Substitutions in a minibinder against a mycobacterial polyketide cyclase

The target was a Mycobacterium protein annotated as polyketide cyclase / dehydrase and lipid transport.

Target sequence: MSSLVGGLVSPAAIRASVTEYDGRDEAATAWTVYAVTGTALAYVDVAFDQRDYTLEVERDVPMYRGQYANATVRAAWVRPLHRITELTIGERGLTEHGRWVFAAKVWFADVAEPVALPDQTRIYNEHQLDRVDALLHAIRDAIGAAPG

Starting binder sequence: MSILVYEFEVYSKASVLAKIGKYINNSKKFAIPFLFLREDTIYLLAELGDKVLLIAIRFEGGKVKVYVEEAPEDFDPEELYEIFKEIEKQ

Co-folded model of the target and the binder:
């Protein structure tokens, strides 16, 4: 729990969540988790280097040592929703079935780098697209409710 | 309660996660909205159709063991068995 997702986010408190896997780079195969509660956005990005053992190691010793997950936590944070200053829509597209899909970013006060939300233009699974929509709606609702 | 559903041989957690990731990228019915690591256990908060499951994946003696920690009363473990059988093949 504490090493991947902060201990401040309970599954029962999650209103919307999206988990993605990106295995395109064997040096940094990545799992990302986005979770929105009533008050916070949680983000975890964990990368694994699947090149940690060579083909020679696999041939000589099928069970090689040190192959418990070498996880690099590239990001792990919980930020209050009331600190969101902007939600921007970048790339957009239309699926073969006529569904609008978006790439969006969330901007936090006093943080220079935006948080890229899951890019719907690269998602095939309709249920995953629905989960990103729910994430976007939860964030948009939080911005709309904020006094500032 | 914890119910063992499936087990298979694998050489690393990264390998198991890659197999799961590849499977869910192409699955219409099985999804993992949330996952987390705790003390060498991979916990998956998973959806199988309209059912929500808490799945624990543990490494024991060169094998990965898949447990259901929480599930609806009408959940059929055979459905998850078949899913992880396909995950193993990834």

All structures and binding effects described here were computed, and would need experiments to confirm them.

The first variant combined Leu17Phe, Leu37Arg and Leu45Tyr. In the binder, Leu17 on the first helix packed against the target's Trp31 and Phe48, Leu37 on the second strand grazed the target's N-terminus, and Leu45 on the third strand had no stable contact. The combination appeared detrimental to predicted binding. The complex could not be modelled reliably, and although each substitution added bulk, none could be singled out.

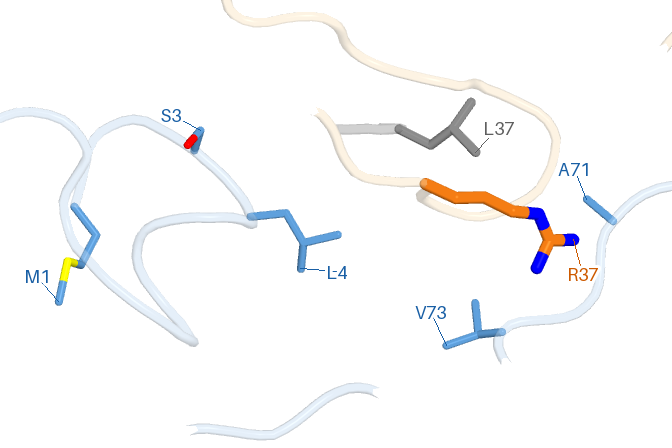
Leu37Arg near the target's Met1, Ser3 and Leu4, with the old side chain gray, the new one orange and target residues blue. Each close-up shows one of several predicted models, with close polar atoms joined by dashes; the text follows the consensus of the predictions, so the two can differ.

Glu47Val changed a third-strand residue that formed a salt bridge with the target's Arg131. Computed against the working design, still the starting sequence, the outcome was negative. No dependable pose emerged. Valine cannot pair with an arginine's charge, so losing the salt bridge was the likely cause.

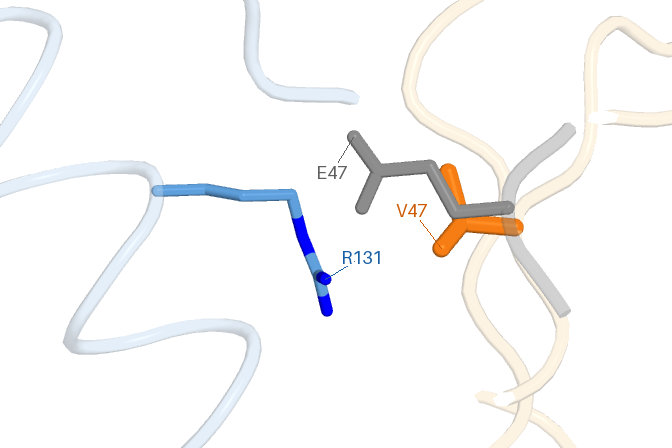
Glu47Val and the target's Arg131.

Tyr11Gln altered a binder loop residue with no consistent hold on the target. With this substitution, the predicted interaction was undermined. The binder's placement became uncertain, which the contacts did not explain.

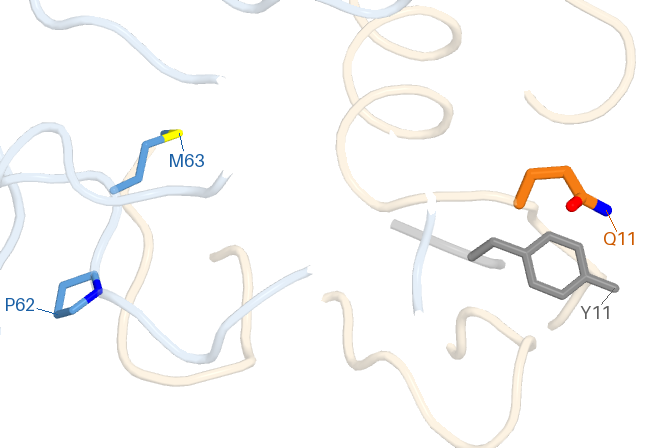
Tyr11Gln with the target's Pro62 and Met63.

Leu17Ile, Leu35Pro and Leu37Gln came together. Besides the leucines at 17 and 37, this replaced the binder's Leu35, which lay in the second strand against the target's Thr19, Trp31 and Val33. The set appeared harmful to predicted binding, and gave no trustworthy pose. Proline removes a backbone NH and fits poorly within a strand, but its effect was not separated from the others.

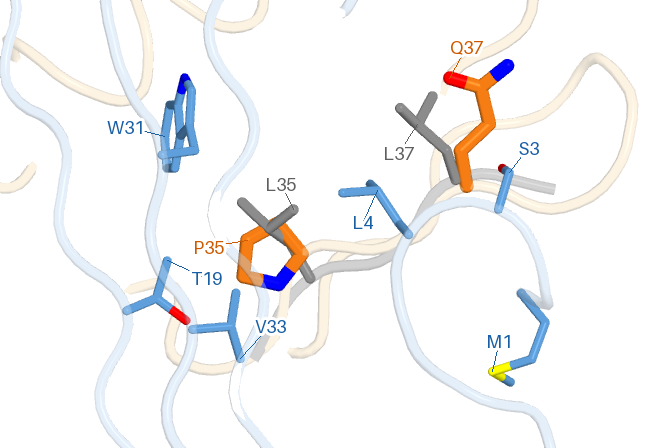
Leu37Gln and Leu35Pro laid onto the earlier design's pose, with the target's Met1, Ser3, Leu4, Thr19, Trp31 and Val33.

Leu17Ile was then made alone, at the helix position resting on the target's Trp31 and Phe48. The computed outcome was unfavorable relative to the working design, again without a settled pose. Isoleucine is as hydrophobic as leucine but branches next to the backbone, so this aromatic patch, or the helix itself, probably favored leucine's shape.

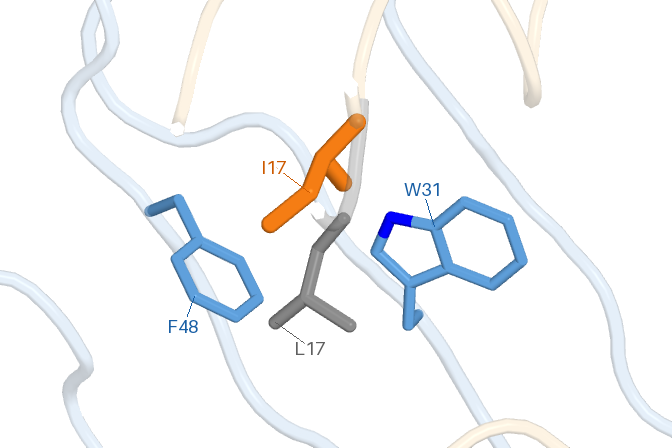
Leu17Ile beside the target's Trp31 and Phe48.

Ile32Thr changed a second-strand residue that made a backbone hydrogen bond to the target's Thr19. The substitution weakened the predicted interaction and left the docking unresolved. Threonine can make the same backbone bonds, which suggested that the size or hydrophobicity of the side chain mattered.

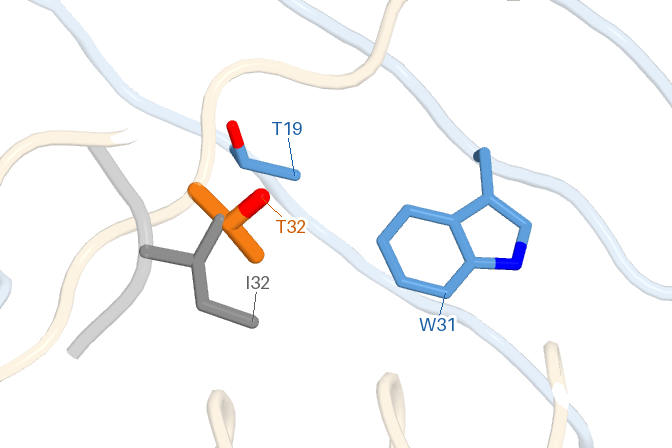
Ile32Thr with the target's Thr19 and Trp31.

Ile32Val shortened the same residue, next to the target's Thr19, while keeping it nonpolar. It appeared detrimental to modelled binding, and no convincing pose was found. Polarity alone therefore seemed not to explain the threonine result; both replacements were smaller than isoleucine and may have left too little side chain for packing.

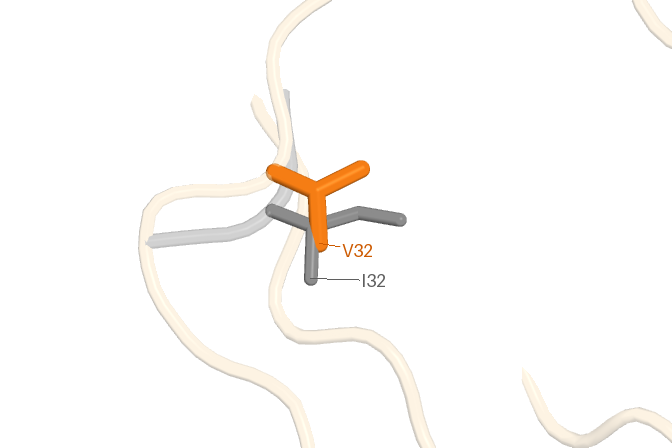
Ile32Val, with no target residue close enough to be drawn.

Phe34Ile replaced a second-strand ring that packed on the target's Val5, Ile14 and Val33. Against the working design, the computed outcome was negative. The model offered no firm binding position. Isoleucine, branched close to the backbone, may have had the wrong shape to reach into this aliphatic patch.

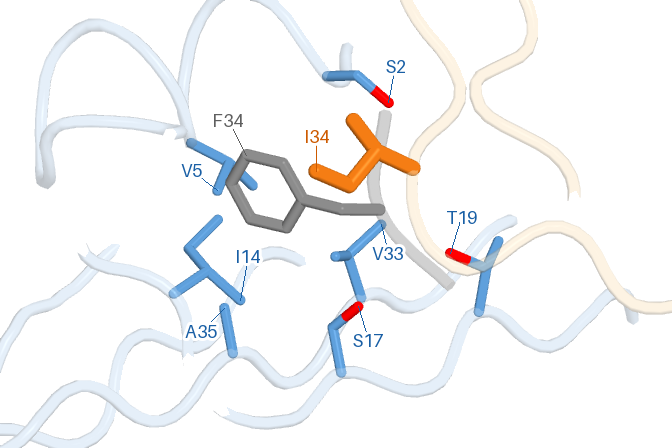
Phe34Ile among the target's Val5, Ile14, Ser17, Thr19 and Val33.

Pro33Arg changed the adjacent strand residue, which had backbone hydrogen bonds to the target's Ser17 and Thr19 and packed on its Arg131. Owing to this substitution, the predicted interaction was greatly reinforced, and the variant became the working design. The new arginine only brushed the target, including Pro11, Ile14, Ser17, Thr19 and Arg131, but the binder shifted. Its Ile20 now packed on the target's Trp31, its Ile32 packed on Thr19, and its Asn25 gained a backbone hydrogen bond to Asn125. The benefit was probably indirect: a flexible side chain and an unconstrained backbone here may have let neighboring residues seat better.

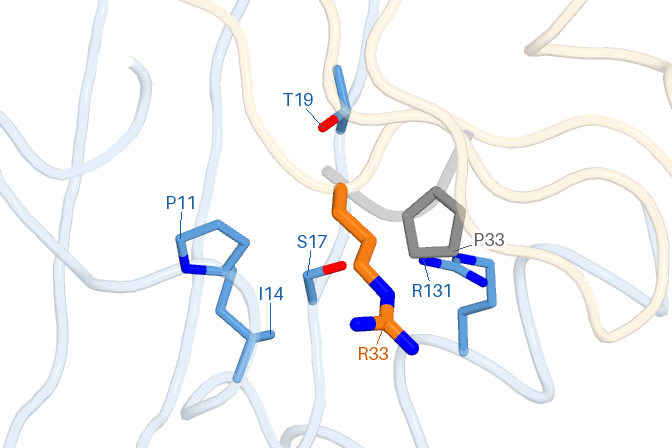
Pro33Arg with the target's Pro11, Ile14, Ser17, Thr19 and Arg131.

Ala14Leu, Ala18Asn and Phe34Leu were introduced on that background. On the binder's helix, Ala14 packed on the target's Gln50 and Tyr53, with a backbone hydrogen bond to Gln50, while Ala18 lightly touched Tyr21 and Gln50. The binder's Phe34 now lay against the target's Leu8, Val9, Val33, Ala35 and Val44. Together the substitutions appeared beneficial to predicted binding, and all three were carried forward.

The pose moved again. Leu14 packed on the target's Phe48 and Gln50, Asn18 hydrogen-bonded to Tyr21 and Gln50 and packed on Tyr21, and Leu34 settled against Val5, Pro11 and Ile14. The binder's Ser27 gained a backbone hydrogen bond to the target's His127, while its Phe36 lost its packing on Val5. Leucines against nonpolar surfaces and an amide between polar side chains all made chemical sense, but the credit could not be divided. Leucine was at least accommodated at 34, where isoleucine had fared worse on the starting background.

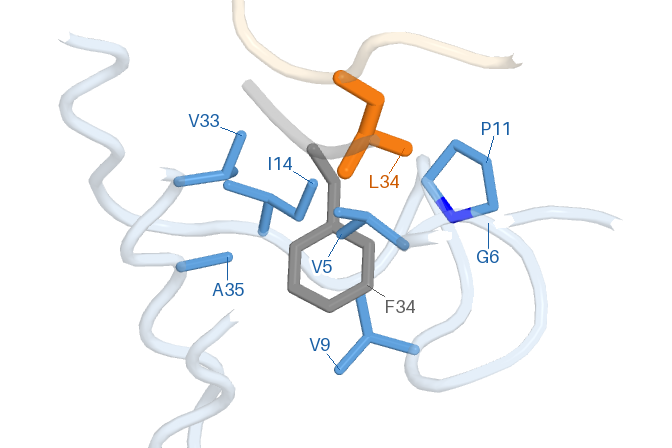
Phe34Leu among the target's Val5, Val9, Pro11, Ile14, Val33 and Ala35.

Lys28Asp, Glu39Pro and Leu54Tyr followed. The binder's loop residues Lys28 and Glu39 skimmed the target's His127 and Tyr68, respectively, and Leu54 on the fourth strand made no lasting contact. The computed outcome was essentially flat, and the working design was retained. Asp28 grazed the target's Asn125 and His127, Pro39 packed on Gly66, and Tyr54 stayed uninvolved. These positions were probably too peripheral to matter much, though opposing effects could have cancelled.

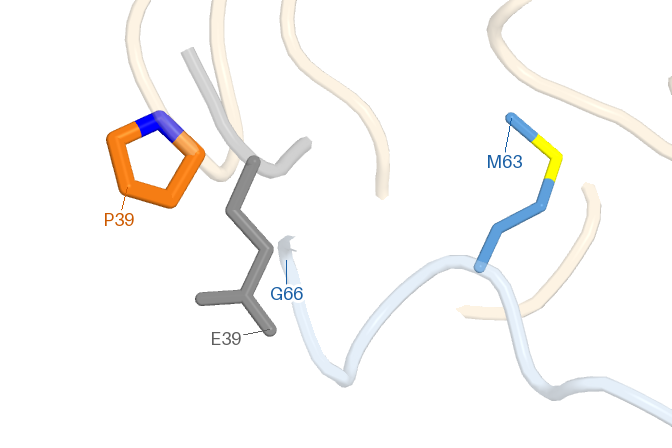
Glu39Pro near the target's Met63 and Gly66.

Tyr11Trp, Glu39Asp and Glu47Ile altered two binder loop residues with little or no target contact, along with the salt-bridge partner of the target's Arg131. With these substitutions, the predicted interaction was undermined. Trp11 packed on the target's Thr54 and Leu55 and Asp39 brushed Gln67, but Ile47 held nothing. Elsewhere, the binder's Lys22 paired with the target's Glu26 and its Lys28 engaged His127, while Ile20 lost Trp31 and Ser27 lost its bond to His127. Given the Glu47Val result, the missing salt bridge was the leading suspect, although this variant did not isolate it.

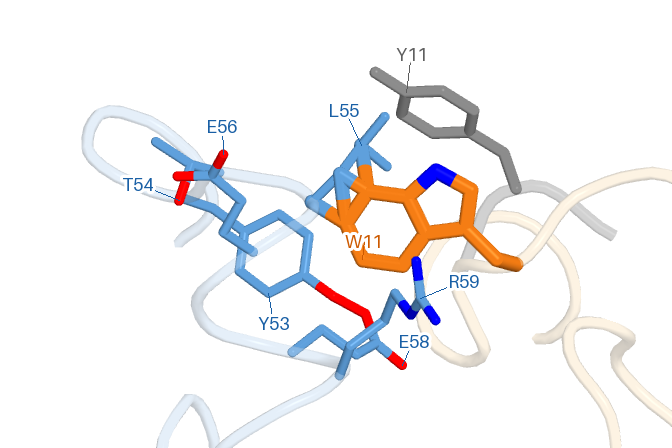
Tyr11Trp beside the target's Tyr53, Thr54, Leu55 and Glu56.

Lys22Glu, Leu37Arg and Glu39His were made together. The binder's Lys22, on the helix, and Glu39 were in faint contact with the target's Tyr21 and Tyr68, respectively, whereas Leu37 by now packed on Leu4, Phe48 and Tyr68. The combination appeared strongly detrimental to predicted binding. In a shifted pose, Glu22 packed on the target's Tyr21, Arg37 hydrogen-bonded to the backbone of Gly66, and His39 had no stable partner. The binder gained contacts with the target's Tyr124, Asn125 and Thr19, but its Leu17 came off Trp31 and its Asn18 off Tyr21. Putting a charge in place of a well-packed leucine was a plausible cause. Every variant that replaced Leu37 had scored worse, though always with other substitutions present.

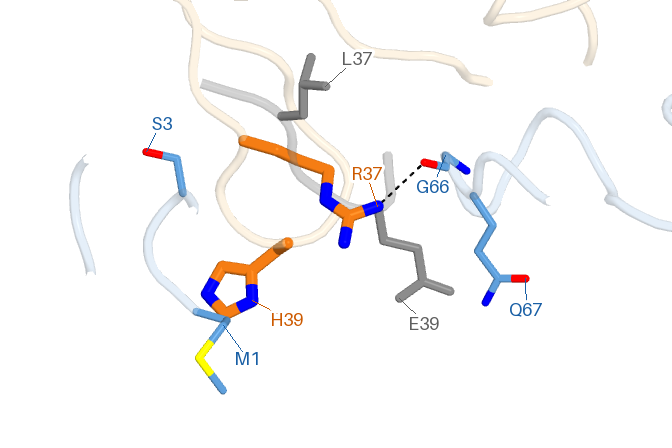
Leu37Arg and Glu39His, with the old binder laid onto the new pose, near the target's Met1, Ser3, Gly66 and Gln67.

Arg33Asp reversed the charge of a binder residue that lightly touched the target's Ser17, Thr19, Val33 and Arg131. Compared with the working design, the computed outcome was strongly negative. Asp33 did form a salt bridge with the target's Arg131, but the binder's Ser27 lost its bond to His127 and its Leu34 lost Pro11. Avoiding proline thus seemed insufficient. Aspartate, like proline, is a poor strand former, and it may also have competed with the binder's Glu47 for Arg131.

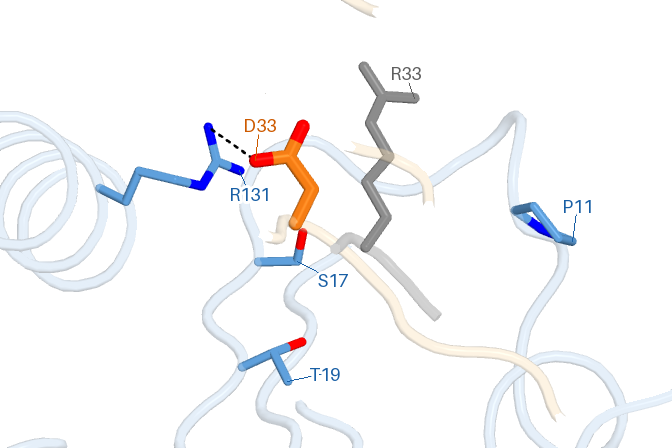
Arg33Asp with the target's Pro11, Ser17, Thr19 and Arg131.

Glu39Pro was made on its own, in the binder loop that passed the target's Tyr68. The predicted interaction was largely undisturbed, and the substitution was not kept. Pro39 found no consistent partner, although the binder's Leu14 picked up the target's Tyr53. This supported the idea that position 39 contributed little.

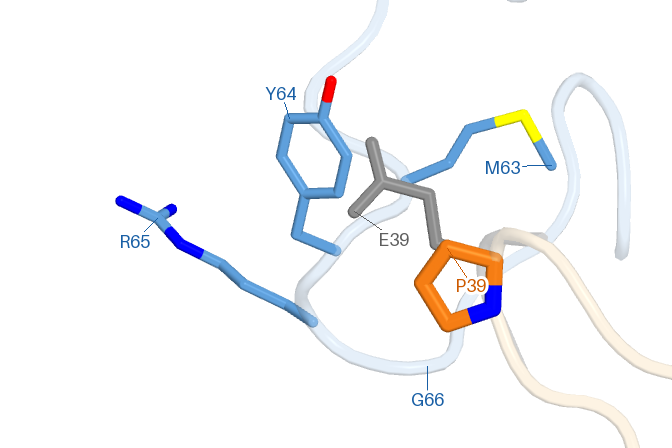
Glu39Pro near the target's Met63, Tyr64, Arg65 and Gly66.

Ile32Leu changed the strand residue that now both packed on the target's Thr19 and made a backbone hydrogen bond to it. It appeared roughly inconsequential for predicted binding, and isoleucine stayed. Leu32 packed on the target's Thr19 and Trp31, with a backbone-to-backbone bond to Thr19. As the pose shifted, the binder's Tyr11 and Lys13 reached the target's Leu55 and its Leu17 reached Tyr68, while contacts from Ile20, Asn25 and Ser27 were lost. Gains and losses seemingly balanced. The result fitted a need for isoleucine-sized bulk, although threonine and valine had been tried on a different background.

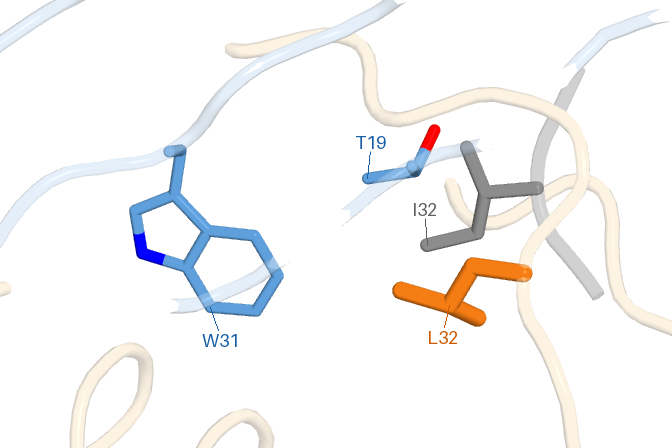
Ile32Leu with the target's Thr19 and Trp31.

The best design overall carried Ala14Leu, Ala18Asn, Pro33Arg and Phe34Leu. Its predicted binding was far better than that of the start, and its interface was modelled with confidence.

Final binder sequence: MSILVYEFEVYSKLSVLNKIGKYINNSKKFAIRLLFLREDTIYLLAELGDKVLLIAIRFEGGKVKVYVEEAPEDFDPEELYEIFKEIEKQ

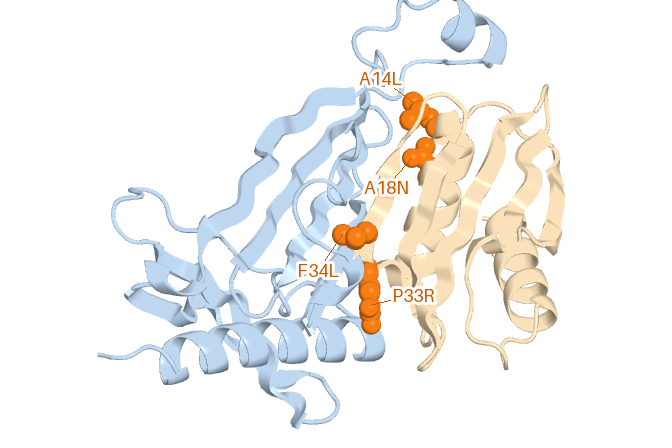
The whole final complex, with the target pale blue, the binder pale orange and the side chains that differ from the start as orange spheres.

The predictions favored a binder that covered the target's Trp31 and Phe48 with aliphatic side chains: Leu14, Leu17, Ile20 and Ile24 from the helix, and Leu35 and Leu37 from the second strand. They also favored isoleucine or leucine at 32 against the target's Thr19, arginine at 33, and leucine at 34 against Val5, Pro11 and Ile14. Polar anchors completed the interface, with the binder's Glu47 paired to the target's Arg131, Asn18 bonded to Tyr21 and Gln50, and Asn25 and Ser27 holding the region of Asn125 and His127. Support for the choices at 14, 18 and 34 came only as a group.

The models argued against isoleucine at binder positions 17 or 34, smaller residues at 32, proline or aspartate at 33, glutamine at 11 and a nonpolar residue at 47, and less directly against polar or charged replacements for Leu37. Positions 28, 39 and 54 looked more forgiving. A new contact, even a salt bridge, did not assure better predicted binding when established contacts were lost along with it.